Engineer: The target is a bacterial HigA family antidote protein, the antitoxin of a toxin-antitoxin module, and the binder is a nanobody.

Target sequence: MEKLFRRAVHPGEVLRGELEELGLSQAAFARHIDVPPNRISQIVAGKRAISGDTALRLGHWFGMEPEFWMNLQTQFDLAEADEESGQAVRQLPTAADRSRTEG

Starting nanobody: EVQLVESGGGLVKPGGSLRLSCAASGFTLSNYIMAWFRQAPGKEREFVSAILRVGPTYYADSVKGRFTISRDNAKNSLYLQMNSLRAEDTAVYYCARVRTLPGIGSSESVDYWGQGTLVTVSS

Where does the nanobody sit?

Analyst: On a mostly helical site, where the target's hydrophobic Val14, Leu22, Phe62, Met64, Phe68, Trp69 and Leu72 lie alongside the acidic Glu13, Glu18, Glu21 and Glu65. Numbering is sequential along each chain, not by an antibody scheme. Every structure and effect on binding here comes from computational prediction, not measurement.

Engineer: What does Leu101→Ile do in the nanobody's CDR3?

Analyst: Leu101 nestles against the target's Glu18, Phe62, Met64 and Trp69, and its backbone hydrogen-bonds to Glu18. Predicted binding is far weaker than for the parent sequence, meaning the best design so far. The mutant has no reliable placement on the target, which suggests that this pocket is sensitive to where a side chain branches.

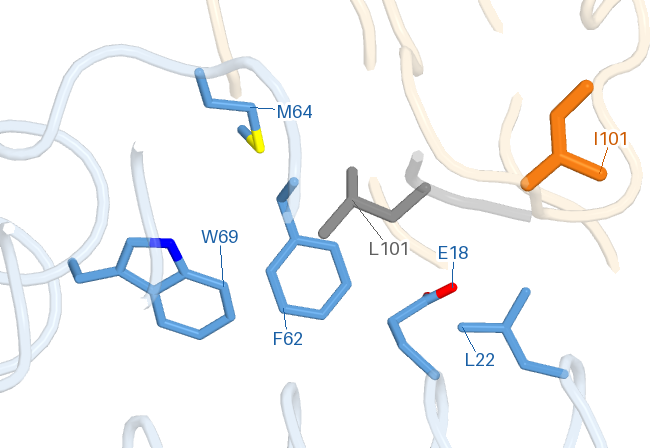
Leu101→Ile laid onto the parent's pose, with the old side chain gray, the new one orange, and target Glu18, Leu22, Phe62, Met64 and Trp69 blue. These views use one predicted model apiece and draw its polar contacts as dashes; a bond that most other predictions lack is treated as absent in the text.

Engineer: And Arg53→Ser, in CDR2?

Analyst: Arg53 forms salt bridges with the target's Glu18 and Glu21. Serine is predicted to diminish binding sharply, and no trustworthy complex emerges. A short, neutral side chain presumably cannot replace that charge pairing.

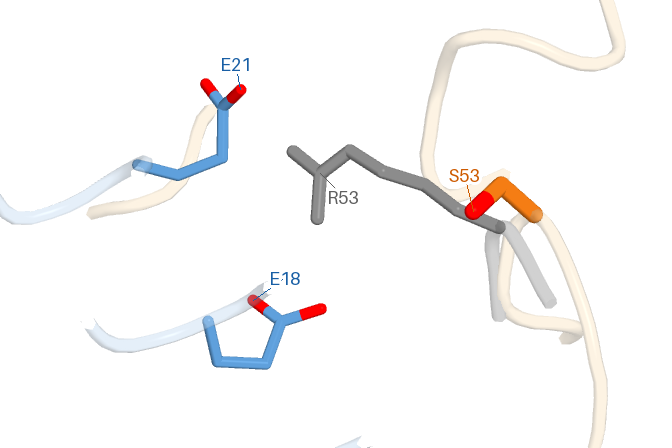
Arg53→Ser on the parent's pose, beside target Glu18 and Glu21.

Engineer: How about Leu101→Ala?

Analyst: This shortens the leucine lying against target Phe62, Met64 and Trp69. Predicted binding is much weaker, with no settled pose. Alanine probably leaves the hydrophobic pocket largely empty.

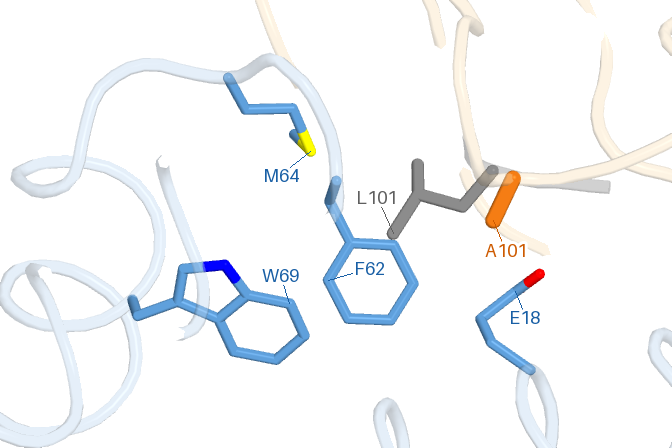
Leu101→Ala on the parent's pose, with target Glu18, Phe62, Met64 and Trp69.

Engineer: What happens with Ile33→Leu, in CDR1?

Analyst: Ile33 only grazes the target's Glu18. The mutant's predicted binding is far weaker, and its position is uncertain. So faint a contact doesn't explain the loss, though isoleucine may support the neighboring binding loops.

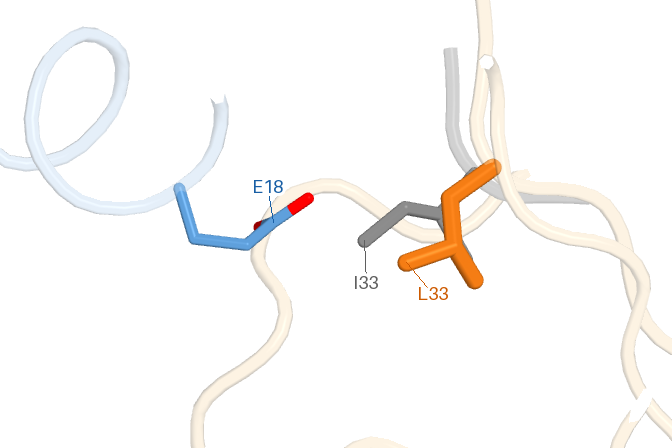
Ile33→Leu near target Glu18.

Engineer: Take Thr57→Ser/Arg99→Lys together.

Analyst: Thr57 in CDR2 brushes target Phe68, while Arg99 in CDR3 makes a salt bridge with target Glu21. The pair is predicted to diminish binding greatly, leaving no dependable pose. Keeping the hydroxyl and the positive charge is apparently not enough, but neither mutation can be singled out.

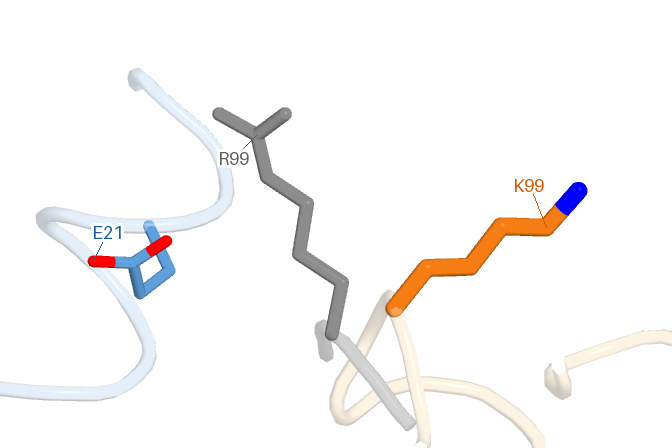
Arg99→Lys on the parent's pose, beside target Glu21.

Engineer: What about Ile33→Leu/Tyr58→Asn?

Analyst: Ile33 lightly touches target Glu18, and Tyr58 in CDR2 rests on target Met64 and Phe68. Predicted binding is far weaker, without a credible docking. Ile33→Leu does that alone, so the cost of losing the tyrosine ring is unknown.

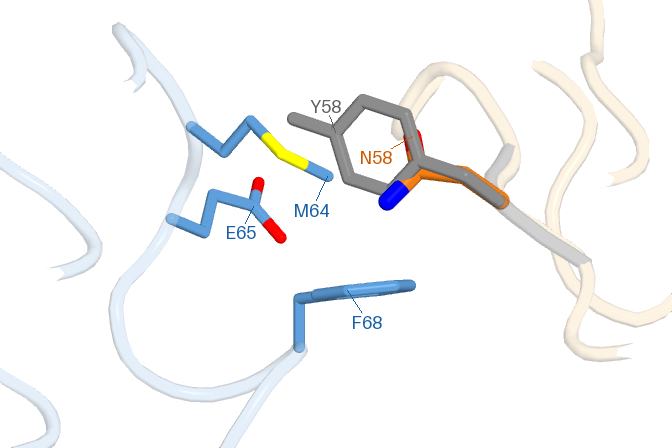
Tyr58→Asn on the parent's pose, with target Met64, Glu65 and Phe68.

Engineer: How does Val54→Asp fare?

Analyst: Val54, in CDR2, leans on the target's Glu13 and Val14. With aspartate, predicted binding is much weaker and the complex is poorly defined. The likely trouble is a negative charge placed beside a glutamate and a nonpolar surface.

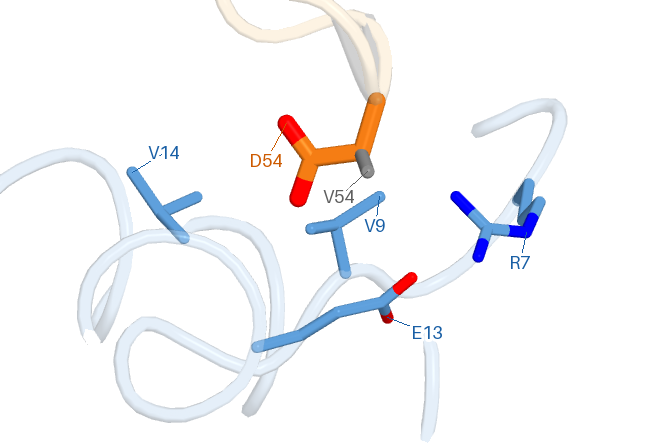
Val54→Asp on the parent's pose, with target Arg7, Val9, Glu13 and Val14.

Engineer: And Pro56→Thr, in the same loop?

Analyst: Pro56 sits against target Val9, Val14 and Leu72. Threonine is predicted to diminish binding severely, and the nanobody cannot be placed with confidence. A small polar side chain may cover this hydrophobic patch poorly.

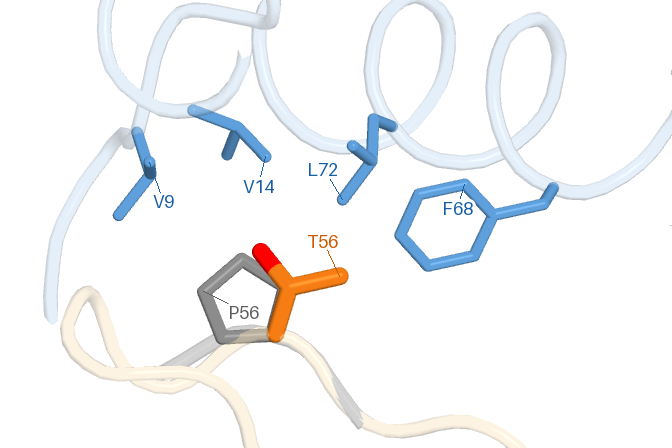
Pro56→Thr on the parent's pose, with target Val9, Val14, Phe68 and Leu72.

Engineer: What does Pro102→Ile do?

Analyst: Pro102, in CDR3, contacts the target's Leu22 and Phe62. Predicted binding is stronger, so this mutant becomes the parent sequence. Isoleucine keeps both contacts, and the nanobody's Gly103 gains a backbone-to-backbone hydrogen bond with Phe62. In CDR2, Leu52 now meets target Val14, while Arg53 stops packing against target Glu21. Replacing the rigid proline plausibly lets the loop settle against the target while staying hydrophobic.

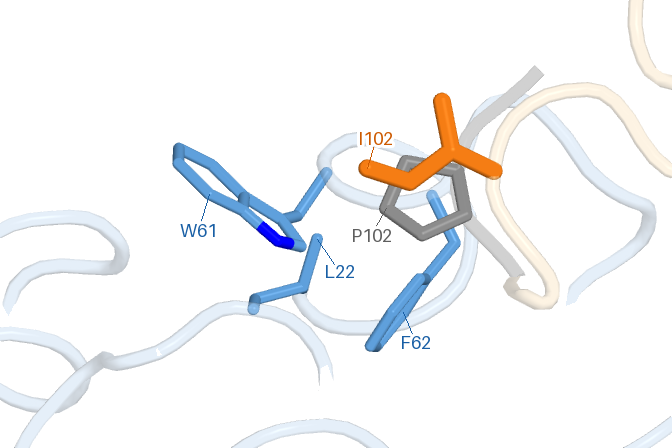
Pro102→Ile with target Leu22, Trp61 and Phe62.

Engineer: On that parent, what about Arg53→Thr?

Analyst: Here Arg53 has a salt bridge to target Glu18. Predicted binding is far weaker with threonine, and no clear pose remains. As with serine, the loss of a long, positive side chain is the probable cause.

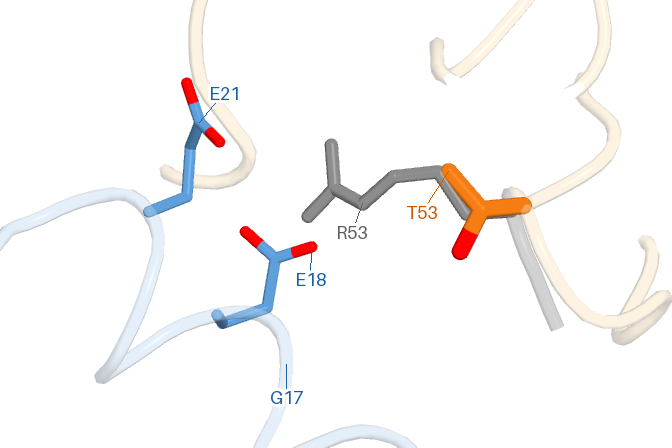
Arg53→Thr on the parent's pose, with target Gly17, Glu18 and Glu21.

Engineer: And Pro56→Tyr/Gly105→Arg?

Analyst: Pro56 now touches target Val9 and Leu72, while Gly105 in CDR3 has no consistent partner. The pair is predicted to boost binding, and both mutations enter the parent sequence. Tyr56 lies against target Phe68, Leu72 and Gln75, and Arg105 forms a salt bridge with target Glu65. The nanobody's Tyr58 also gains packing and a hydrogen bond with Glu65. An aromatic ring may cover surface that threonine cannot, and arginine suits an acidic neighbor, but their contributions can't be separated.

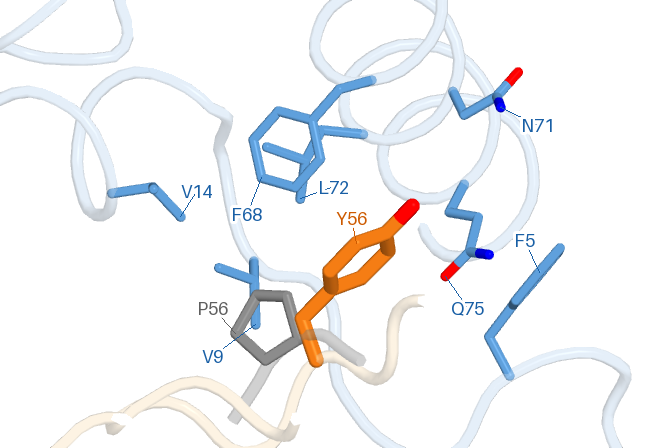
Pro56→Tyr amid target residues including Val9, Phe68, Leu72 and Gln75.

Engineer: What comes of Arg53→Lys/Leu101→Arg?

Analyst: In this parent, Arg53 pairs with target Glu18 and Glu21, and Leu101's pocket also includes target Phe68. Predicted binding is much weaker, with no convincing arrangement of the two proteins. Burying a charge among hydrophobic residues is probably costly, and lysine may not reproduce arginine's geometry. Either or both could be responsible.

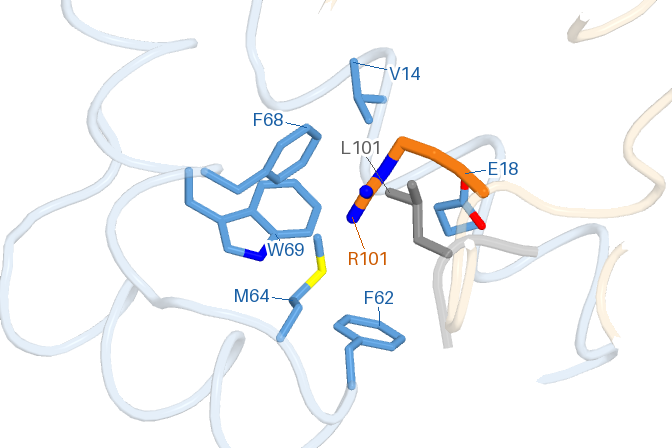
Leu101→Arg with target Val14, Glu18, Phe62, Met64, Phe68 and Trp69.

Engineer: How about Thr100→Ser, in CDR3?

Analyst: Thr100 presses against the target's Glu21 and Leu22. The mutation is predicted to diminish binding. Serine merely skims target Glu18, suggesting that threonine's methyl group supplies useful packing.

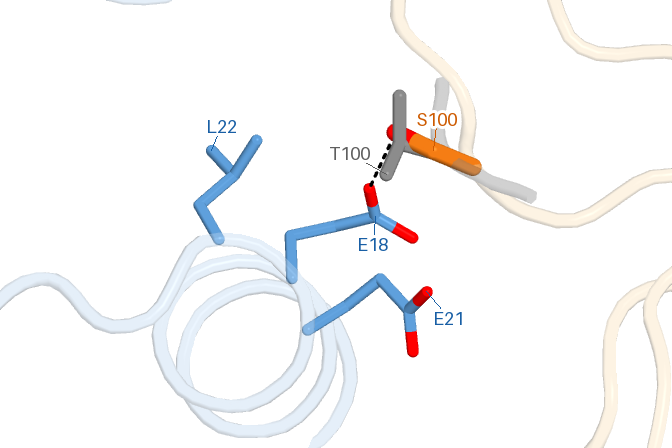
Thr100→Ser with target Glu18, Glu21 and Leu22.

Engineer: And Arg99→Ser?

Analyst: In the current parent sequence, Arg99 makes only glancing contact with target Glu21 and Leu22. Predicted binding is weaker for the mutant. Serine just reaches Glu21, and the nanobody's Ile104 loses its contact with target Met64. Arginine may help position CDR3 or attract the acidic surface, though its own light contacts don't settle the matter.

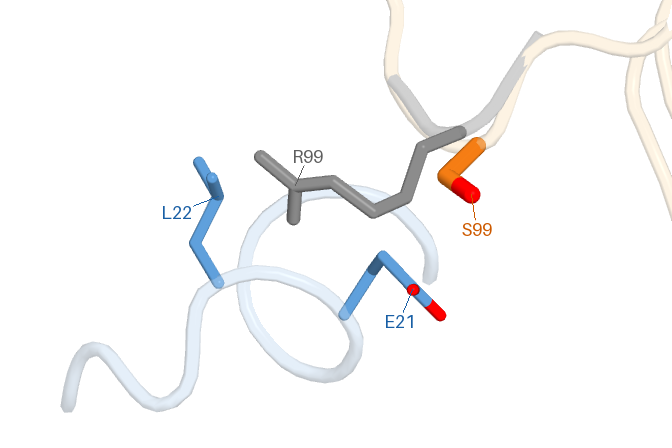
Arg99→Ser beside target Glu21 and Leu22.

Engineer: What happens with Gly103→Asn?

Analyst: Gly103, in CDR3, makes the backbone hydrogen bond to target Phe62. Asparagine is predicted to boost binding and is carried into the parent sequence. It keeps the same bond, so the contacts offer no clear reason for the gain.

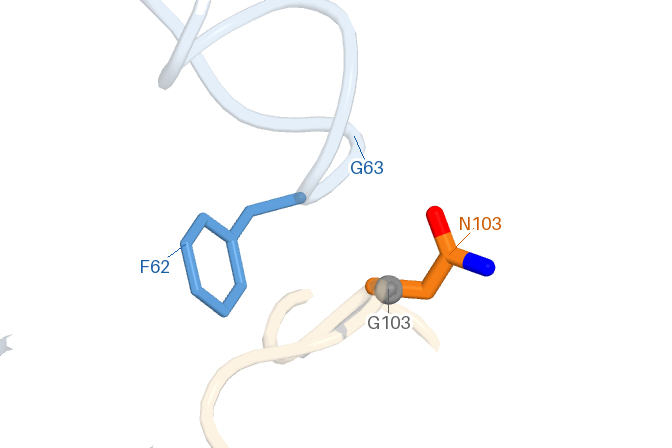
Gly103→Asn with target Phe62 and Gly63.

Engineer: And Arg99→Asn/Leu101→Tyr?

Analyst: Arg99 now lies against target Glu21 and forms a salt bridge with it, while Leu101 fills the pocket lined by target Phe62, Met64, Phe68 and Trp69. Predicted binding is far weaker, and no reliable complex forms in the model. Tyrosine may be too bulky and asparagine gives up the charge, but the two effects aren't isolated.

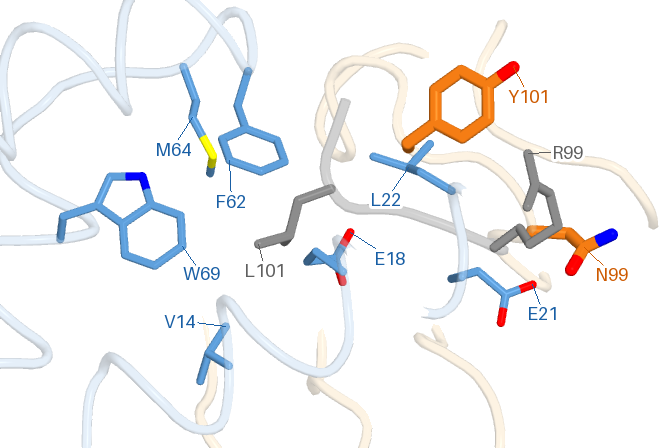
Arg99→Asn/Leu101→Tyr on the parent's pose, with target residues including Glu18, Glu21, Phe62, Met64 and Trp69.

Engineer: Which design is best overall?

Analyst: The one carrying Pro56→Tyr/Pro102→Ile/Gly103→Asn/Gly105→Arg. Its predicted binding is far stronger than the starting nanobody's, and its interface is modelled with confidence.

Its sequence: EVQLVESGGGLVKPGGSLRLSCAASGFTLSNYIMAWFRQAPGKEREFVSAILRVGYTYYADSVKGRFTISRDNAKNSLYLQMNSLRAEDTAVYYCARVRTLINIRSSESVDYWGQGTLVTVSS

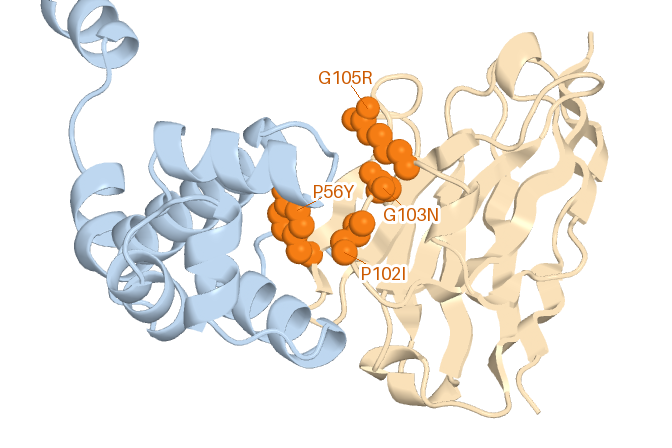
The whole final complex, with the target pale blue, the nanobody pale orange and the side chains that differ from the start as orange spheres.

Engineer: So what does this target want from a binder?

Analyst: The predictions favor a closely fitted hydrophobic center flanked by positive charges. At the center, the nanobody's Leu101 fits among target Phe62, Met64, Phe68 and Trp69. Beside it, Ile102 covers target Leu22, Trp61 and Phe62, Thr100 meets target Glu21 and Leu22, and Asn103 holds a backbone bond to Phe62. In CDR2, the favored design has nonpolar Leu52 and Val54, with tyrosines at 56 and 58 against target Phe68. Around these, arginines at 53, 99 and 105 pair with target Glu18, Glu21 and Glu65 respectively, although Tyr56 and Arg105 are supported only as a pair.

The predictions argue against shrinking or reshaping Leu101, replacing Arg53 or Arg99 with short neutral residues, trimming Thr100, and putting an acid at 54 or threonine at 56. They also favor keeping Ile33, where even a conservative swap at a marginal contact is predicted to diminish binding sharply.